# Fitting a nanobody to a plasmid maintenance killer protein

The surface this nanobody covers spans helices, strands and a loop of a bacterial plasmid maintenance system killer protein. It mixes hydrophobic side chains with charged arginines and glutamates. All structures and effects described here are unverified predictions from a structural model.

Target sequence: MSAPPFELLFTTEAEKVIVDLRSQQQFASKFKKVRKALRLLEQEGPRHPGSHSHDDKSVPGPEGATLWESYVENRTPSAWRIWWIYGPGEGQLTIVTIGPHP

Starting nanobody: QVQLQESGGGLVQAGGSLRLSCAASGTILIFQSMGWYRQAPGKQREWVAGISTTDITKYADFVKGRFTISRDNAKNTVFLQMNSLKPEDTAVYYCNRVRFNSGRAEGPWGKGTQVTVSS

Modelled complex:
């Protein structure tokens, strides 16, 4: 098992979301929360209690990998999450997408 | 393909300052951990500083306090502000993608930018 700090990798979808959040004033607060949540995953790891990470058994990740989700903000039904997978390399997390829970 | 171009080197007297730039094309740098490296003649290339995708910074022991790594994501550029330069800092400086935890470079090397510090 890899331990923090992790290296974060981003899919094209995740990159687009983050760029869009940064470019729009109405999302300035959300962007800050997303950056904070990403920093927590990077520096403390996905098992840190503040991330509230759990696997999403109902939706398989890319190439069949287990998809995990972590909260960006307080846990409400509409709270934004970061969806991610371990890997592809040792000590890496790949951020798949970010957004409100469907 | 990521293309990185270093600039901002030059000749400076000891105690002086330089600001190096690393401009990227073909990728958006905010999603990359980036590092600065240097290589003096006859020596191995060595890691100088790193900045993570979330802007956490780290420095080699020999440059702590004198150099500052930063990035301007609007310009897609990483910087190394070098103050209180010493003749020992004379080297070609390179930027590259980095495994932030180890300092290991992960991409191809550019031409670099020469920094020369006279005594």
């Amino acid at each position: 098992m890899s331990a923090p700090p992790f290296e974060l990798l981003f899919t094209t979808e995740a990159e687009k979301v983050i760029v869009d959040l940064r470019s729009q004033q109405q999302f300035a607060s959300k962007f800050k929360k997303v950056r904070k949540a990403l920093r927590l995953l990077e520096q403390e790891g996905p098992r840190h209690p503040g991330s509230h990470s759990h696997d999403d058994k109902s939706v398989p990740g890319p190439e069949g990998a287990t998809l995990w989700e972590s909260y960006v903000e307080n846990r409400t039904p509409s709270a934004w999450r970061i969806w991610w997978i371990y890997g592809p390399g040792e000590g890496q997390l790949t951020i798949v997408t970010i957004g409100p829970h469907p | 393909q990521v293309q990185l171009q270093e600039s901002g080197g030059g000749l400076v007297q000891a105690g002086g300052s330089l600001r190096l730039s690393c401009a990227a094309s073909g990728t958006i740098l905010i999603f990359q951990s980036m590092g600065w490296y240097r290589q003096a003649p006859g020596k191995q290339r060595e890691w100088v500083a790193g900045i993570s995708t979330t802007d956490i910074t780290k420095y080699a022991d020999f440059v702590k306090g004198r150099f500052t790594i930063s990035r301007d994501n609007a310009k897609n550029t990483v910087f190394l502000q070098m103050n209180s330069l010493k003749p020992e800092d004379t080297a070609v400086y390179y930027c590259n993608r980095v495994r932030f935890n180890s300092g290991r470079a992960e991409g191809p090397w550019g031409k670099g930018t020469q920094v020369t510090v006279s005594s």

Numbering runs sequentially along each chain, without an antibody scheme. Every change is made in the nanobody, and each design is compared with the reference, the best design so far.

## Design 1: alanine in place of Phe31

The nanobody's Phe31, in its CDR1 loop, rests against the target's Phe10, Glu15, Ile18 and Val19. Should we expect alanine here to boost binding?

Result: No, expect about the same binding, so the reference stands. Ala31 reaches only Phe10 and Glu15. The nanobody's Ile28 and Ile30 take up contacts with Val19 and Ile18, which may offset the missing ring.

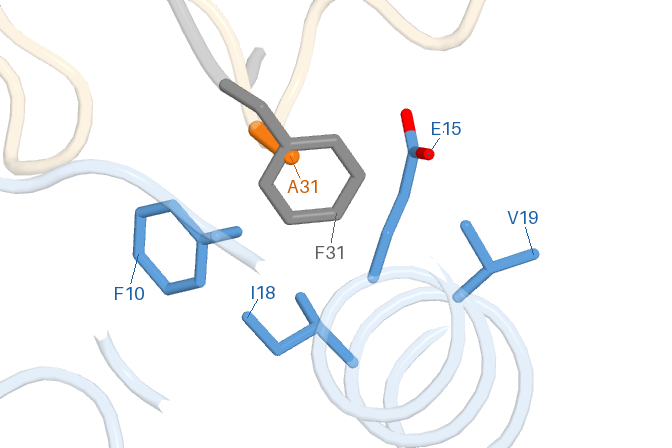
Alanine in place of Phe31 near target Phe10, Glu15, Ile18 and Val19, with the old side chain gray, the new one orange and target residues blue. Only one of the repeated predictions is pictured each time, with dashes for its possible hydrogen bonds; a bond that most other predictions lack is treated as absent in the text.

## Design 2: aspartate in place of Asn101

Asn101, in CDR3, hydrogen-bonds to the backbone of the target's Pro5. Does aspartate favour binding or disfavour it?

Result: It strongly disfavours predicted binding and is dropped. No reliable bound arrangement emerges. Aspartate lacks asparagine's side-chain hydrogen-bond donor and brings negative charge near the target's Glu7, and either could be responsible.

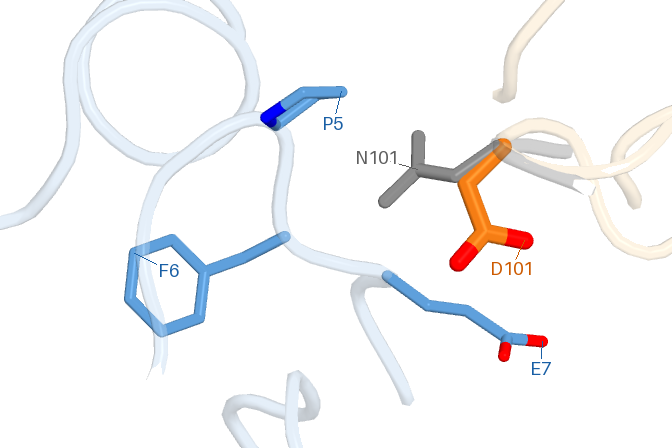
Aspartate in place of Asn101, with target Pro5, Phe6 and Glu7.

## Design 3: methionine in place of Ile30

Ile30, in CDR1, only grazes the target's Arg22. Could you say whether methionine is a favourable change?

Result: Yes, it is predicted to be favourable, and this design becomes the reference. Met30 lies against Ile18, Arg22 and the target's own Phe31. Its longer, flexible side chain probably reaches surface that branched isoleucine does not readily cover.

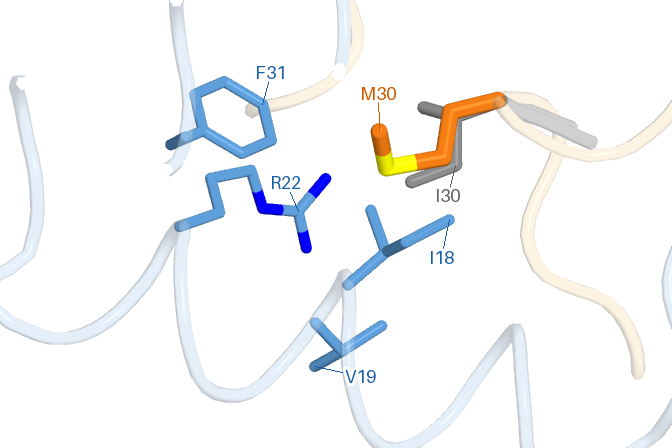
Methionine in place of Ile30, with target Ile18, Val19, Arg22 and Phe31.

## Design 4: tyrosine in place of Phe31, threonine in place of Phe100

The nanobody's Phe31 covers the patch around the target's Phe10, while Phe100, in CDR3, makes a backbone hydrogen bond to the target's Glu7. Do these changes leave binding unchanged?

Result: No, predicted binding falls sharply, and both are dropped. The nanobody has no dependable placement. A hydroxyl may suit the largely hydrophobic patch poorly, or CDR3 may need its ring; this pair cannot tell us which.

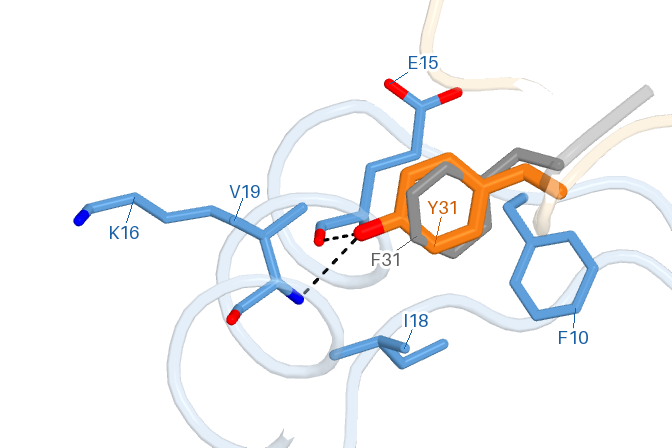
Tyrosine in place of Phe31, with target Phe10, Glu15, Lys16, Ile18 and Val19.

## Design 5: arginine in place of Phe31, tyrosine in place of Ser33

Ser33, in CDR1, has no consistent target contact, unlike the well-packed Phe31 nearby. Does changing both impair binding?

Result: Yes, binding is predicted to be severely impaired, so the reference stays. No trustworthy complex emerges. Putting a charge against hydrophobic residues is a plausible cost, but the two changes are not separated here.

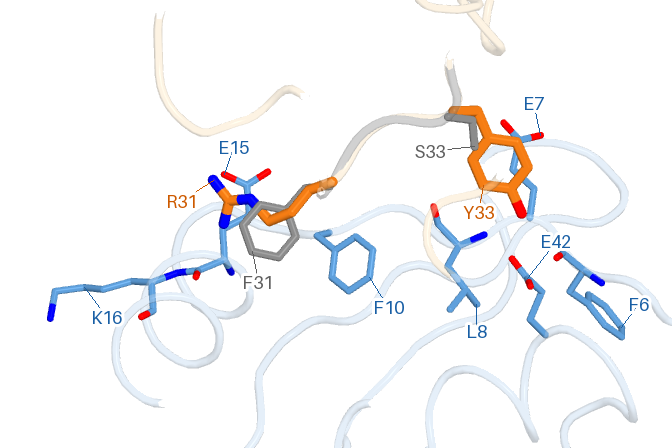
Arginine in place of Phe31 and tyrosine in place of Ser33, laid onto the earlier design's pose, with target Phe6, Glu7, Leu8, Phe10, Glu15, Lys16 and Glu42.

## Design 6: valine in place of Thr53

Thr53, in CDR2, touches the target's Phe10 and makes a backbone hydrogen bond to its Arg35. Should we expect valine to boost binding?

Result: Yes, a boost is predicted, and this is the new reference, carrying Met30 and Val53. Valine keeps both contacts, and nanobody positions 53 and 54 gain backbone hydrogen bonds to the target's Glu42. The Asn101 bond to target Pro5 also reappears. Valine resembles threonine with a methyl for the hydroxyl, which probably suits the neighbouring aromatic ring.

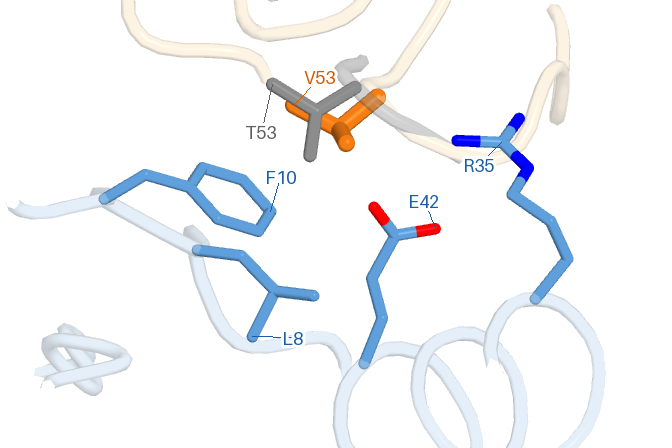
Valine in place of Thr53, with target Leu8, Phe10, Arg35 and Glu42.

## Design 7: asparagine in place of Ile28, alanine in place of Phe31

In CDR1, Ile28 brushes the target's Val19, and Phe31 holds its usual patch. Does this pair favour binding or disfavour it?

Result: Neither, the prediction suggests, and the reference is kept. Asn28 meets the target's Val19, Ala31 touches Glu15 and Ile18, and Met30 adds contacts with Val19, Arg22 and Ser23. These gains may balance the lost ring and the contacts that the nanobody's Ser52 and Thr54 lose with target Glu42.

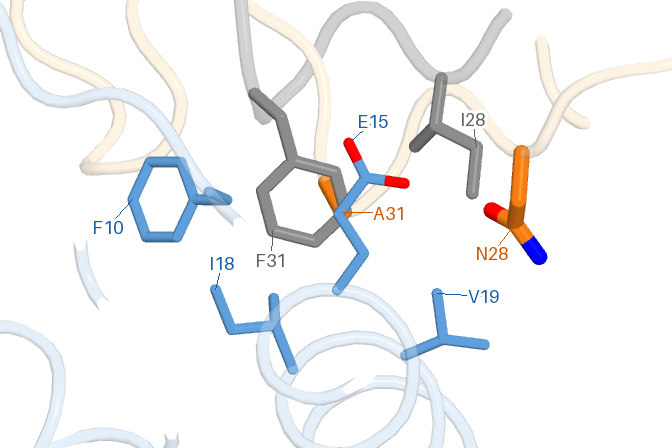
Asparagine in place of Ile28 and alanine in place of Phe31, with target Phe10, Glu15, Ile18 and Val19.

## Design 8: alanine in place of Phe31

The nanobody's Phe31 still contacts the target's Phe10, Glu15, Ile18 and Val19, now with Met30 and Val53 present. Would you call alanine alone a favourable change?

Result: No, it is predicted to be very unfavourable and is dropped. Ala31 keeps only Phe10 and Glu15. Met30 picks up Ile18 and Val19, but Thr54 loses its backbone bond to the target's Glu42. Comparison with designs 1 and 7 suggests that the cost of losing the ring depends on the other residues present, though the contacts do not fully explain it.

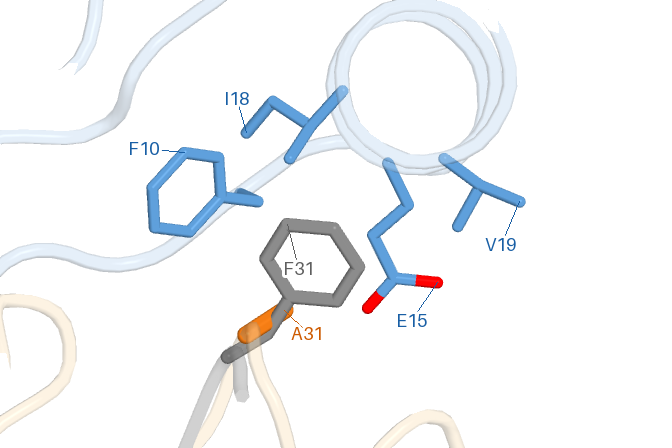
Alanine in place of Phe31, with target Phe10, Glu15, Ile18 and Val19.

## Design 9: glutamine in place of Thr54

Thr54, in CDR2, nestles against the target's helical Leu38, Arg39 and Glu42, bonding to Glu42 through both backbone and side chain. Does glutamine leave binding unchanged?

Result: No, predicted binding drops steeply, and Thr54 stays. The model cannot place the nanobody with confidence. Glutamine may be too long for a position so close to the helix.

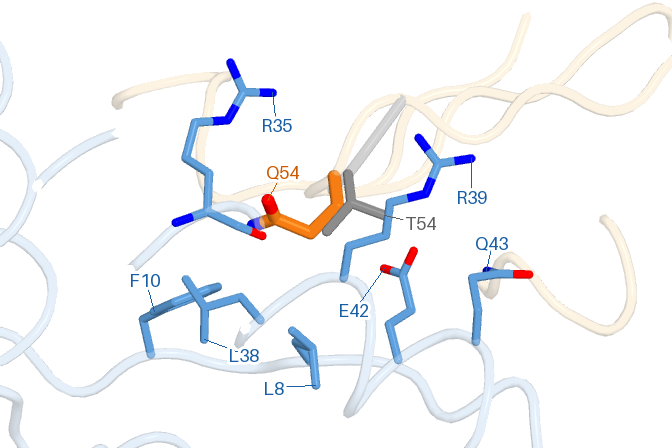
Glutamine in place of Thr54, with target Leu8, Phe10, Arg35, Leu38, Arg39, Glu42 and Gln43.

## Design 10: valine in place of Phe31, threonine in place of Ser52

The nanobody's Phe31 spans the patch from target Phe10 to Val19, and Ser52, in CDR2, hydrogen-bonds to target Glu42. Do these changes impair binding?

Result: Yes, a large loss is predicted, and neither is kept. Thr52 retains the bond and adds packing against Glu42. Val31 misses Val19, and Asn101 loses its bond to target Pro5. New packing by Ile28 and Met30 apparently cannot compensate, but neither change can be blamed alone.

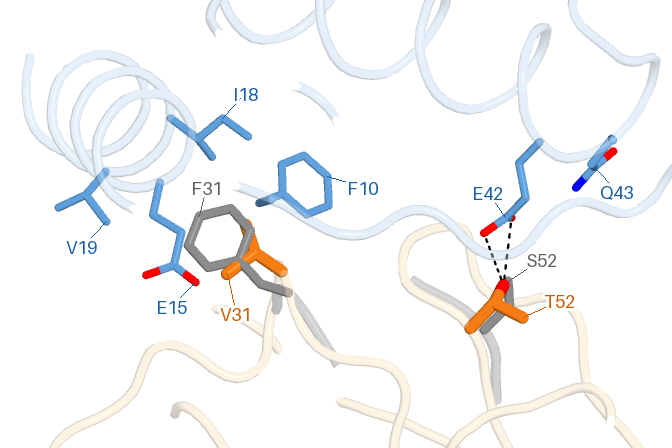
Valine in place of Phe31 and threonine in place of Ser52, with target Phe10, Glu15, Ile18, Val19, Glu42 and Gln43.

## Design 11: tyrosine in place of Phe31

The nanobody's Phe31 ring sits among the target's Phe10, Glu15, Ile18 and Val19. Should we expect tyrosine on its own to boost binding?

Result: No, expect a steep decline; the reference holds. No convincing bound arrangement is found. The only addition is a hydroxyl, which suggests that the patch lacks either room or a bonding partner for it.

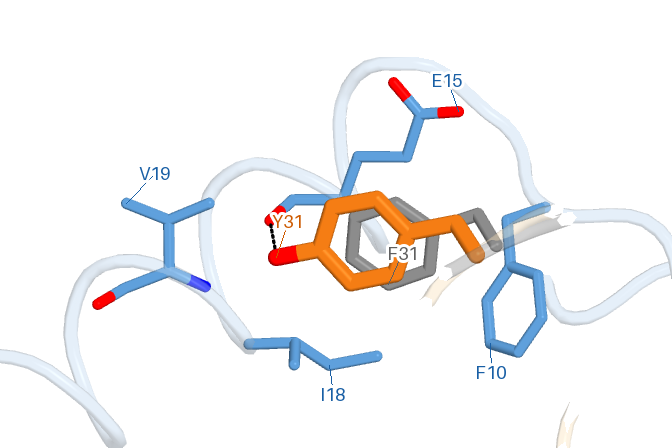
Tyrosine in place of Phe31, with target Phe10, Glu15, Ile18 and Val19.

## Design 12: tyrosine in place of Ser33, valine in place of Thr54

Ser33 now skims the target's Glu7, while Thr54 lies against its Leu38, Arg39 and Glu42 and bonds to the last. Does the pair favour binding or disfavour it?

Result: It favours predicted binding, and both changes join the reference. Tyr33 contacts the target's Glu7, Leu8 and Glu42, with hydrogen bonds to the Leu8 backbone and to Glu42. Val54 keeps the packing but loses threonine's bonds, and Val53 gains contact with Leu8. Tyrosine appears to bridge strand and helix, although this design alone cannot assign the credit.

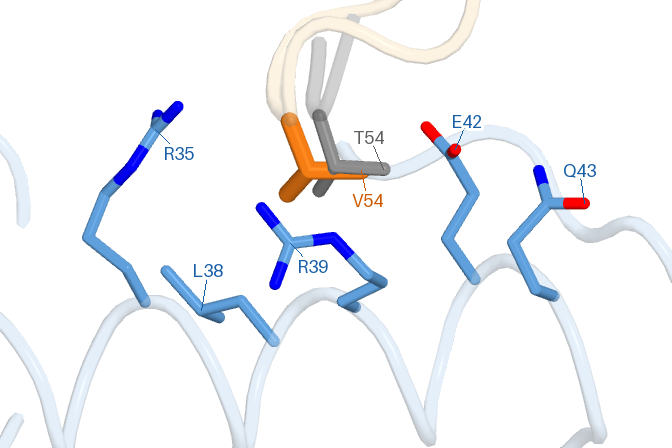
Valine in place of Thr54, with target Arg35, Leu38, Arg39, Glu42 and Gln43.

## Design 13: asparagine in place of Ile28, threonine in place of Val54

Ile28 makes only glancing contact with the target's Glu15, and Val54 sits against its Leu38, Arg39 and Glu42. Could you say whether these changes are favourable?

Result: They are predicted to be about neutral and are not carried forward. Asn28 just reaches the target's Val19. Thr54 keeps the packing and adds hydrogen bonds to Arg39 and Glu42, perhaps only repaying the cost of taking its hydroxyl out of water.

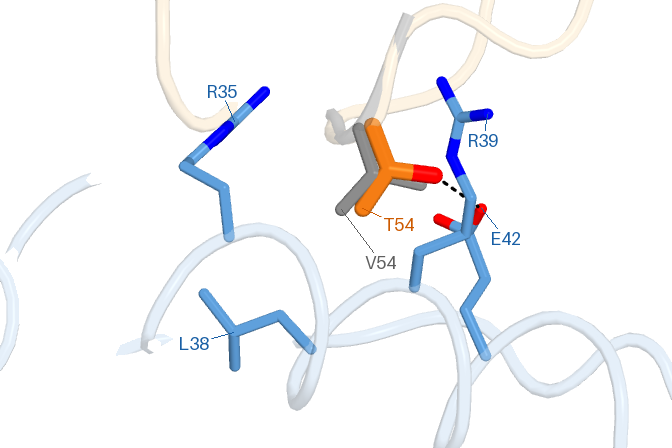
Threonine in place of Val54, with target Arg35, Leu38, Arg39 and Glu42.

## Design 14: isoleucine in place of Val54, glutamate in place of Asp55

Val54 touches the target's Leu38, Arg39 and Glu42, and its CDR2 neighbour Asp55 forms a salt bridge with target Arg35. Does lengthening both leave binding unchanged?

Result: No, predicted binding falls a long way, and both are discarded. Glu55 hardly reaches Arg35, so the salt bridge disappears. Ile54 keeps the packing and makes a backbone bond to Arg35, while Val53 loses its own. Either longer side chain could be disturbing a close fit.

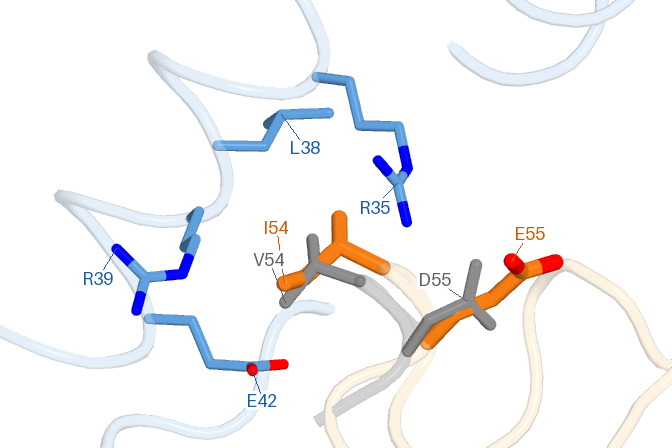
Isoleucine in place of Val54 and glutamate in place of Asp55, with target Arg35, Leu38, Arg39 and Glu42.

## Design 15: alanine in place of Phe31

With Tyr33 and Val54 present, the nanobody's Phe31 still covers the target's Phe10, Glu15, Ile18 and Val19. Does alanine impair binding now?

Result: Yes, predicted binding is badly impaired, and Phe31 stays. No reliable placement remains, so the contacts added by Tyr33 seem unable to substitute for this ring.

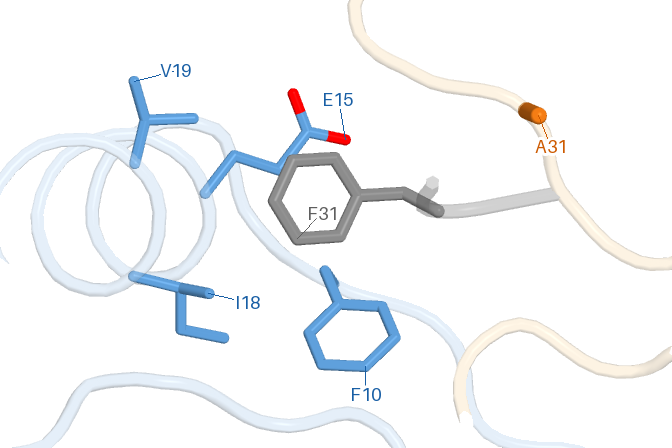
Alanine in place of Phe31, laid onto the earlier design's pose, with target Phe10, Glu15, Ile18 and Val19.

## Design 16: threonine in place of Val54

Val54 meets the target's Leu38, Arg39 and Glu42 without hydrogen bonds. Should we expect threonine alone to boost binding?

Result: No, expect essentially no change, and valine stays. Thr54 packs similarly, with a backbone bond to Arg39 and a side-chain bond to Glu42. Compact shape seems to matter more here than polarity, which points to Tyr33 as the source of the gain in design 12.

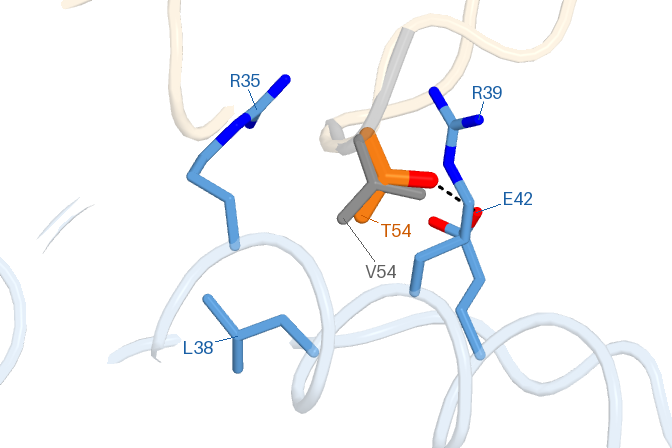
Threonine in place of Val54, with target Arg35, Leu38, Arg39 and Glu42.

## Design 17: alanine in place of Phe31, threonine in place of Val54

The nanobody's Phe31 covers the patch around target Phe10, and Val54 lies against the helix bearing Glu42. Does changing both favour binding or disfavour it?

Result: It disfavours predicted binding, and the reference is retained. Ala31 touches only the target's Phe10 and Glu15, leaving Val19 to Ile28 and Ile18 to Met30. Thr54 again bonds to target Arg39 and Glu42. Threonine alone is neutral, so the missing ring probably causes the loss. The decline is milder than in design 15, perhaps because those bonds steady the complex.

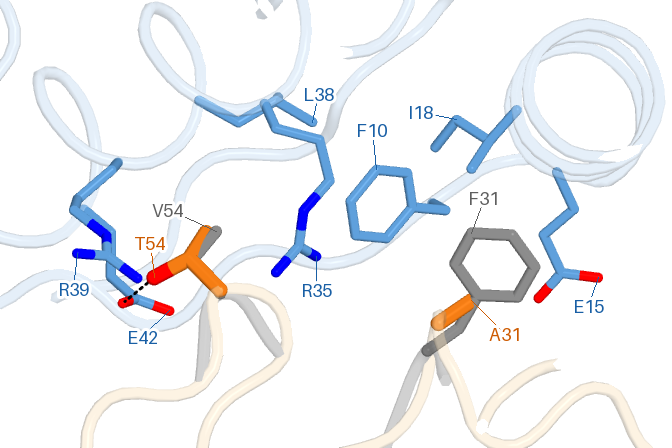
Alanine in place of Phe31 and threonine in place of Val54, with target Phe10, Glu15, Ile18, Arg35, Leu38, Arg39 and Glu42.

## The final design

Design 12 is the best overall, carrying Met30, Tyr33, Val53 and Val54. It is predicted to bind far better than the starting nanobody, and its interface is modelled with confidence.

Final nanobody: QVQLQESGGGLVQAGGSLRLSCAASGTILMFQYMGWYRQAPGKQREWVAGISVVDITKYADFVKGRFTISRDNAKNTVFLQMNSLKPEDTAVYYCNRVRFNSGRAEGPWGKGTQVTVSS

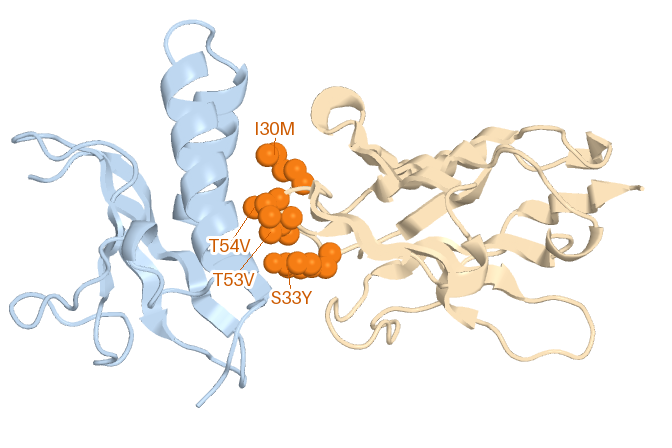
The whole final complex, with the target pale blue, the nanobody pale orange and the side chains that differ from the start as orange spheres.

## What this target wants from a binder

In CDR1, the predictions favour phenylalanine at position 31, covering the target's Phe10, Glu15, Ile18 and Val19. They also favour flexible methionine at 30, against target Arg22, and tyrosine at 33, linking target Leu8 and Glu42.

In CDR2, they favour compact side chains: valine at 53 against the target's Leu8 and Phe10, and valine or threonine at 54 against Leu38, Arg39 and Glu42. The best design also keeps Ser52 bonded to target Glu42 and Asp55 paired with target Arg35. In CDR3, Asn101 bonds to the backbone of target Pro5, and Arg99 forms a salt bridge with target Glu7.

The predictions argue against tyrosine at nanobody position 31, glutamine at 54, aspartate at 101, and lengthening 54 and 55 together. Arginine and valine at 31 fare poorly too, though each appears only alongside another change. Alanine at 31 is tolerated in some settings but never improves predicted binding, so a change that looks harmless in one design needs checking again in the next.